# Side-chain swaps in a minibinder against a stress-response A/B barrel protein

The target is a stress-response A/B barrel domain-containing protein from leotiomyceta: MTIVHMVMFKFRPEVSQEHKDTFVRELRKLKNLDCVKGQRLVVGGASLTDPIERSKGFEFALLSLHENLGELEKYQASKEHHWVTSNYMFPFKEDLMRYDFEVSPEDEWMWNFPTVAAKGVNGENGITHCSE

The starting design is a helical minibinder of 93 residues: GRLLSAREREELREEILSAFDEAYEESKGADEEEELVDEYIREIADSKSISQLQDAIQDLAIAIEEAKSELDRGAFSEVKSQLAAALAARLAQ

The site on the target is mostly helical. Its nonpolar side chains include W83, F90, P91 and F92, while H19, Q76, H82, T85, S86 and N87 can form hydrogen bonds and A77 offers a small methyl group. Charge comes from the target's loop residues R12, E14 and K93, and from R98 on a strand.

Every structure and binding effect described here is computed, not measured. Each trial makes one swap in the binder and compares the result with the best design so far.

## Trial 1: E33->Y

Replacing E33, in the binder's second helix, with tyrosine is computed to be unfavorable. The swap trades a negative charge for a bulky aromatic ring. Neither the starting design nor the variant can be placed reliably on the target, so there are no trustworthy contacts to explain the difference. The starting design stays.

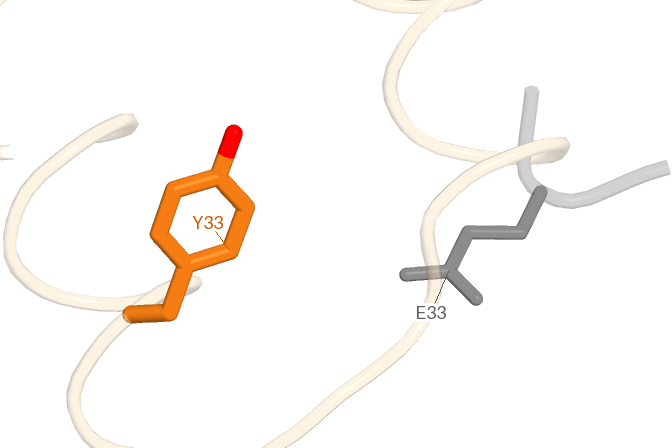
E33->Y with the old binder laid onto the new pose, the old side chain gray and the new one orange; target residues, blue in close-ups, are too distant to appear. In every panel, a dashed line is a polar contact in that particular model; a bond that most other predictions lack is treated as absent in the text.

## Trial 2: Y24->F

The modelled interaction gets weaker with Y24->F, in the binder's first helix. Phenylalanine keeps the ring and removes only the hydroxyl. It is tempting to blame a lost hydrogen bond, but the binder's placement is uncertain both before and after, and no partner can be assigned. Tyrosine is retained.

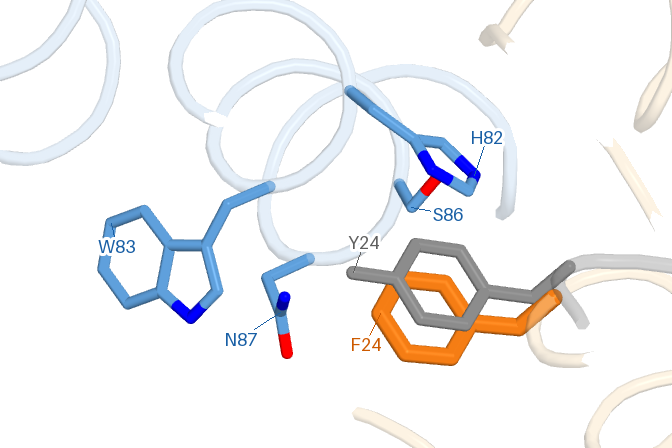
The binder's Y24->F swap, with target residues H82, W83, S86 and N87.

## Trial 3: E33->R

Back on the second helix, E33->R is predicted to be damaging and is dropped. Arginine reverses the charge within a very acidic stretch of the binder, which could affect either the helix itself or its approach to the target. With no dependable model of the complex, these possibilities cannot be separated.

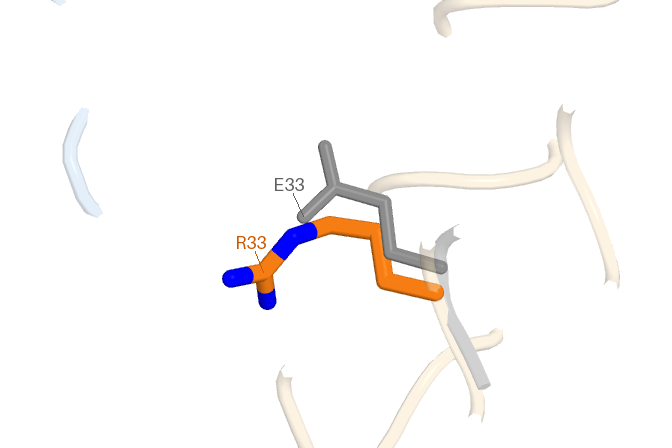
E33->R with the old binder superposed on the new pose and no target residue near enough to draw.

## Trial 4: E33->M

Methionine at the same binder position is also computed to be unfavorable, and the starting design remains the best so far. The docking is still ambiguous. However, an aromatic, a cationic and now a flexible nonpolar side chain all fall behind glutamate, which suggests that the carboxylate itself is useful.

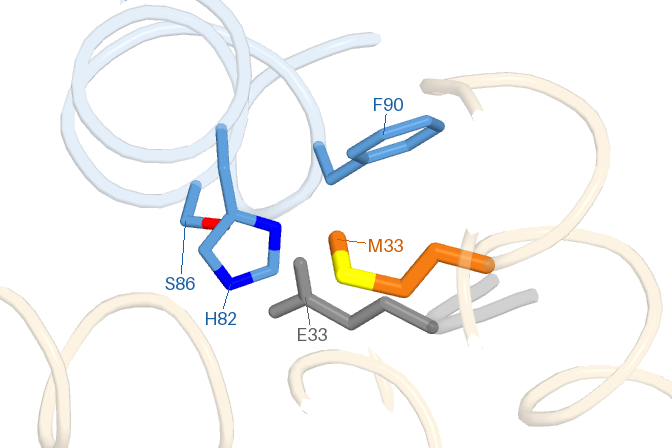
E33->M in the binder, shown with H82, S86 and F90 of the target.

## Trial 5: E34->Y

One residue further along the binder's second helix, E34->Y makes the modelled interaction weaker. A flexible acid gives way to a large neutral ring, but the complex has no well-defined arrangement from which to read a cause. The swap is not kept.

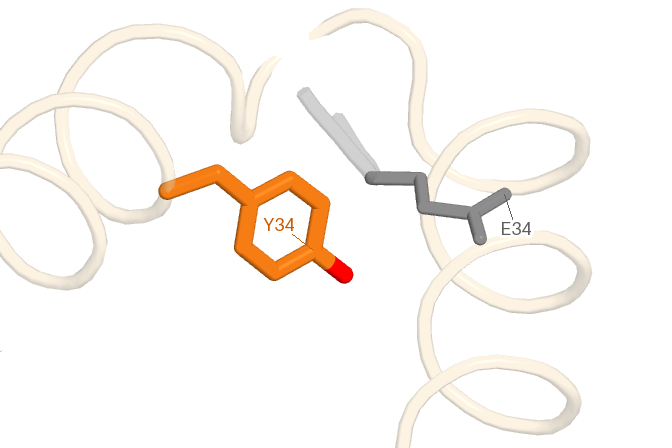
E34->Y with the old binder overlaid on the new pose and no target residue within drawing distance.

## Trial 6: Y24->Q

Glutamine in place of the binder's Y24 is predicted to be damaging, so the first helix stays as it is. This swap removes the ring and keeps the ability to form hydrogen bonds, roughly the converse of phenylalanine. Neither matches tyrosine in the starting design, though the unresolved binding geometry leaves the reason open.

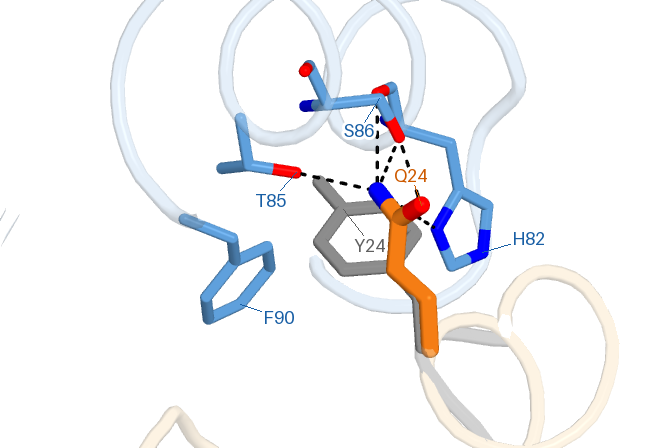
Y24->Q with the old binder laid onto the new pose, alongside target residues H82, T85, S86 and F90.

## Trial 7: E34->F

The second-helix swap E34->F is computed to be unfavorable and is set aside. Once more the binder has no settled position on the target. Since rings with and without a hydroxyl both fare worse than glutamate, the cost plausibly comes from what the two swaps share, namely lost charge and added bulk.

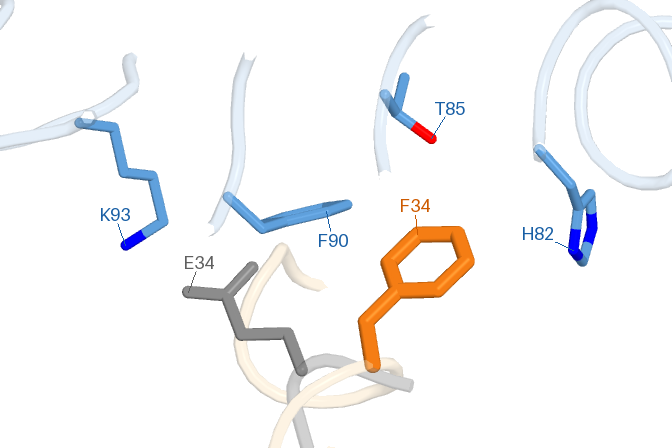
The binder's E34->F swap, with target residues H82, T85, F90 and K93.

## Trial 8: G29->T

With G29->T, in the loop between the binder's first two helices, the modelled interaction gets much stronger. Where the glycine version has no reliable placement, this variant has a defined one, with the binder's T29 resting against the target's A77.

Threonine's methyl group suits a small nonpolar partner like alanine, but that contact seems modest for so large an effect. Glycine also allows many backbone conformations, whereas beta-branched threonine restricts them, so the swap may steady the loop and the helices on either side. T29 is carried forward in the best design so far.

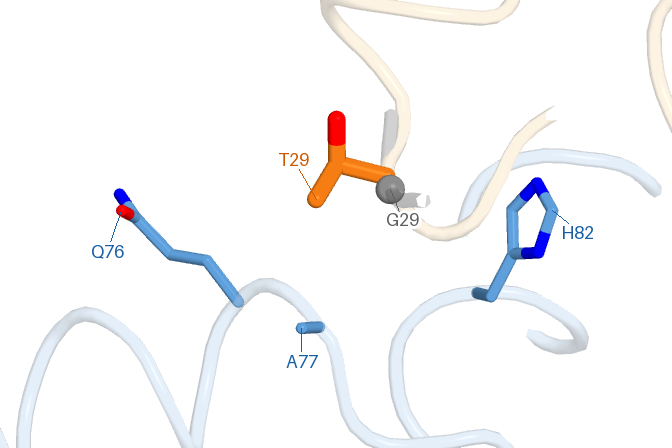
G29->T in the binder's loop, with Q76, A77 and H82 of the target.

## Trial 9: E33->S

Shortening the binder's E33 to serine is predicted to be severely damaging. In the best design so far, this glutamate reaches from the second helix to hydrogen-bond with the target's H82 and S86, and it lies against the target's F90. Serine loses those bonds and only grazes H82 and F90.

Elsewhere, the binder's F20 gains contact with the target's P91, and the binder's Y24 gains a backbone hydrogen bond with the target's H82, but these do not compensate. The position appears to need both reach and a good hydrogen-bond acceptor. That reading also fits the earlier results for tyrosine, arginine and methionine, none of which reproduces a carboxylate. Glutamate stays.

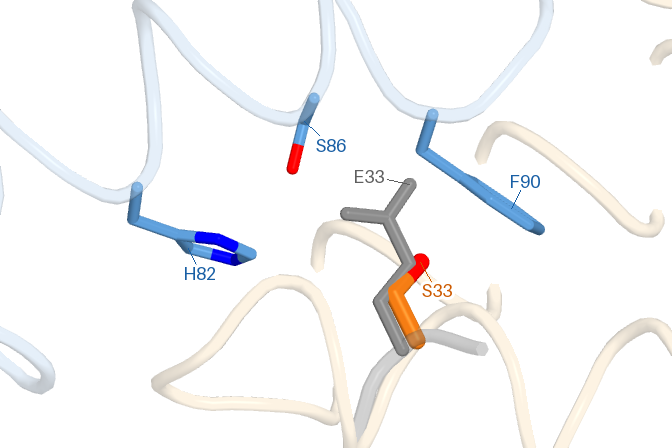
E33->S in the binder, with target residues H82, S86 and F90.

## Trial 10: E78->Y

On the binder's fourth helix, E78->Y is computed to be highly favorable. The glutamate forms a salt bridge with the target's R12. Tyrosine gives that up and settles against the target's F90 and P91, while the binder's F20 also comes into contact with that proline.

Aromatic rings pair well with both phenylalanine and proline, and an exposed salt bridge often contributes little because water competes for the charges. The likely gain is therefore better burial of this nonpolar patch. Y78 joins T29 in the best design so far.

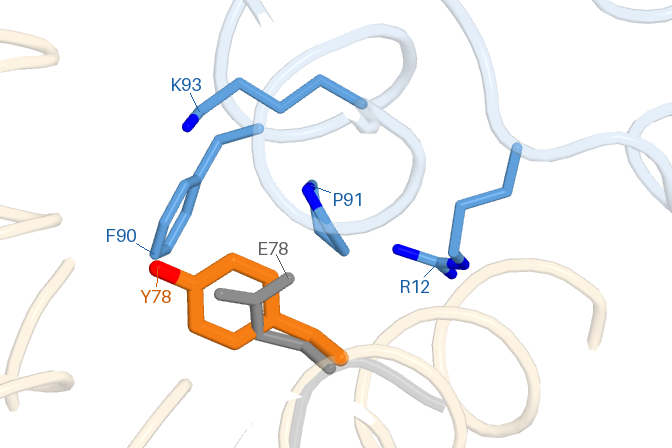
The binder's E78->Y swap, with R12, F90, P91 and K93 of the target.

## Trial 11: T29->F

The modelled interaction gets weaker when the binder's loop residue T29 becomes phenylalanine. In the best design so far, threonine sits against the target's Q76 and A77. The ring keeps these partners and extends to the target's E73, but its neighbors give something up: the binder's S27 loses its hydrogen bond to the target's H82, and the binder's A30 loses contact with the target's T85.

The larger side chain probably shifts the loop out of a close fit, so a residue can touch more of the target while the interface as a whole suffers. Threonine is kept.

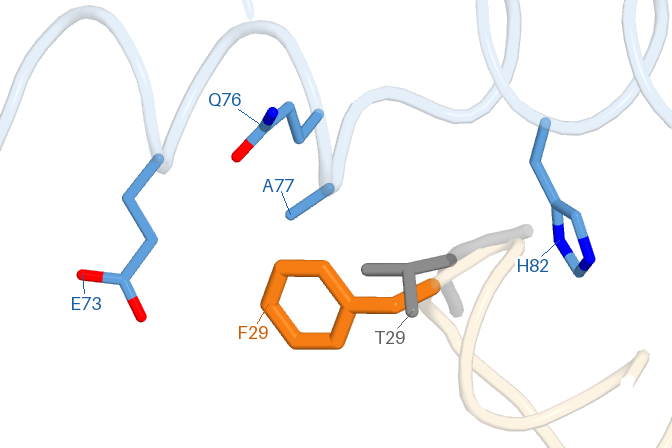
T29->F in the binder, with target residues E73, Q76, A77 and H82.

## Trial 12: Y24->G

Removing the side chain of the binder's Y24, by a swap to glycine, is predicted to be tolerated. The tyrosine leans on the target's H82 and S86, whereas glycine makes only marginal contact with H82. Meanwhile the binder's E33 gains close packing with the target's S86, which may offset the loss.

The ring thus seems dispensable in this design. The less favorable predictions for phenylalanine and glutamine come from the starting background, so the position's role may depend on the rest of the sequence. With no clear gain, the swap is not carried forward.

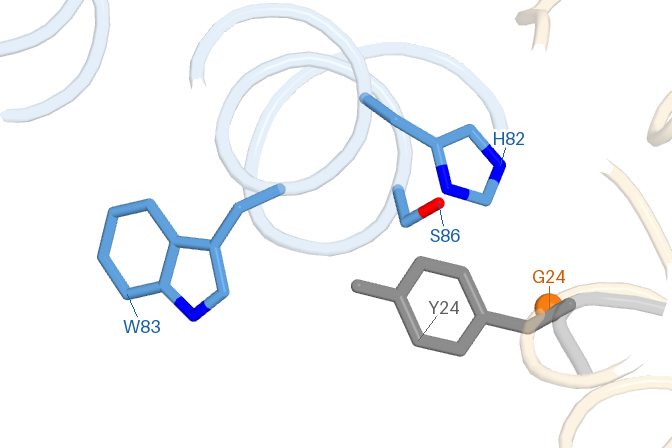
The binder's Y24->G swap, with H82, W83 and S86 of the target.

## Trial 13: S77->Q

S77->Q, on the binder's fourth helix, leaves the modelled interaction essentially unchanged. Serine only just reaches the target's R12 and E14, and the longer glutamine makes fuller contact with both. Contact with flexible, charged loop residues may repay little more than the cost of ordering the side chains. The best design so far keeps serine.

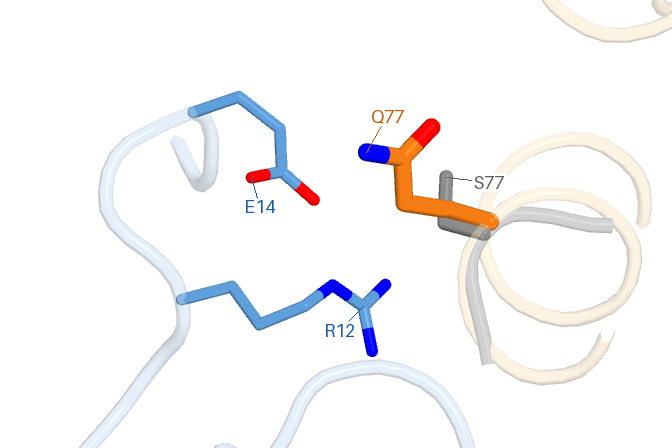
S77->Q in the binder, with target residues R12 and E14.

## Trial 14: K28->E

Reversing a charge in the binder's loop with K28->E is computed to be neutral. The lysine merely brushes the target's Q76, A77, S78 and H82. With glutamate, the position makes a backbone hydrogen bond with H82 but no salt bridge.

Further away, the binder's G74 gains a backbone hydrogen bond with the target's R12, while the binder's F20 loses contact with the target's P91. These changes may roughly cancel, and lysine remains.

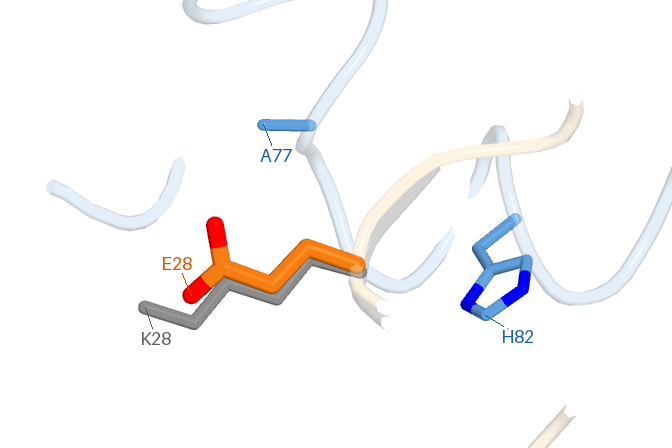
The binder's K28->E swap, with A77 and H82 of the target.

## Trial 15: V37->Y

Tyrosine in place of V37, on the binder's second helix, is predicted to be tolerated, with no clear advantage. Both side chains rest on the target's F90, and in the variant the binder's Y24 also meets the target's W83. Valine may already cover the part of F90 accessible from here, leaving little for a ring to add. Valine is retained.

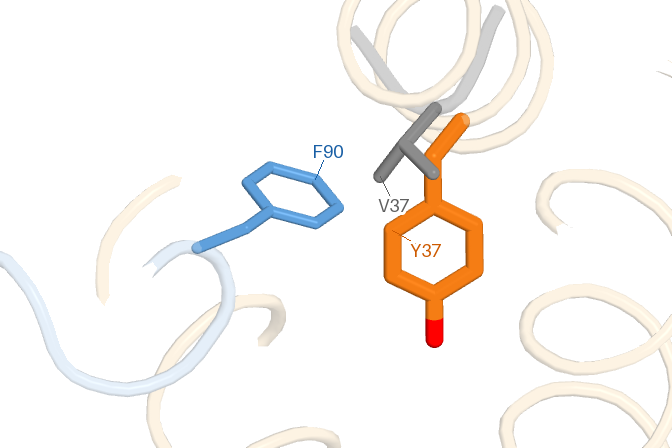
V37->Y in the binder, with the target's F90.

## Trial 16: K28->Y

The modelled interaction holds steady with K28->Y in the binder's loop. Like lysine, tyrosine only skims the target's Q76, A77, S78 and H82. Basic, acidic and aromatic residues all fare alike here, which suggests that this side chain is peripheral to the interface. The swap is not adopted.

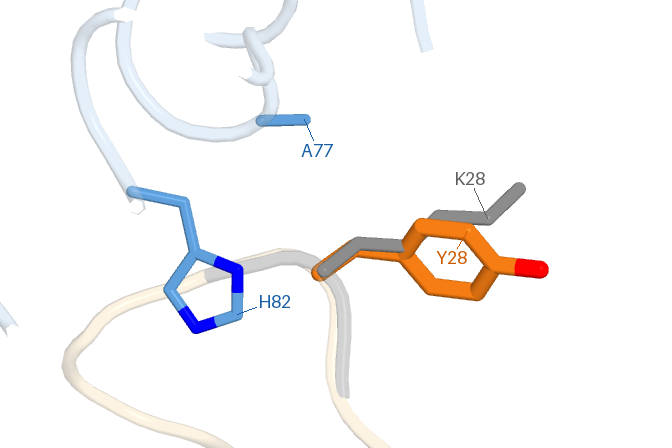
The binder's K28->Y swap, with target residues A77 and H82.

## The final design

The best design of the series carries G29->T and E78->Y: GRLLSAREREELREEILSAFDEAYEESKTADEEEELVDEYIREIADSKSISQLQDAIQDLAIAIEEAKSELDRGAFSYVKSQLAAALAARLAQ

Its modelled interaction is much stronger than that of the starting design, and its interface is predicted with confidence.

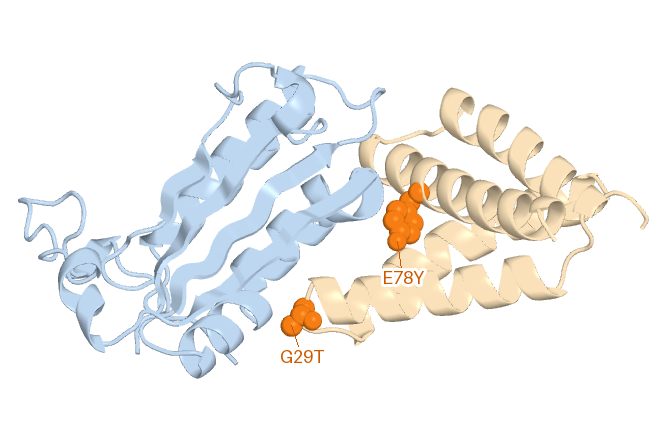
The whole final complex, with the target pale blue, the binder pale orange and the side chains that differ from the start as orange spheres.

## What this target wants from a binder

The predictions favor nonpolar cover over the target's F90 and P91. The binder's Y78 and F20 contact both, and its V37 adds to the cover of F90. At binder position 78, an aromatic ring is much preferred to an acid, even at the price of a salt bridge, while valine is enough at position 37.

Beside that patch, the predictions favor glutamate at binder position 33, where it can hydrogen-bond with the target's H82 and S86. Glutamate is also preferred to aromatic rings at position 34, plausibly because it forms a salt bridge with the target's K93 while lying along F90. In the binder's loop, compact threonine at position 29 fits the target's Q76 and A77 and leaves the neighboring contacts intact.

The final model also pairs the binder's D31 with the target's R98 in a salt bridge. The binder's E70 hydrogen-bonds with the target's H19, and the binder's L71 lies against the target's N87 and F92. No trial tests how much these contribute.

The predictions argue against replacing the binder's E33, putting rings at position 34, or using either glycine or bulky phenylalanine at position 29. Once T29 and Y78 are in place, the swaps tried at binder positions 24, 28, 37 and 77 make little computed difference, even when they add contact with the target.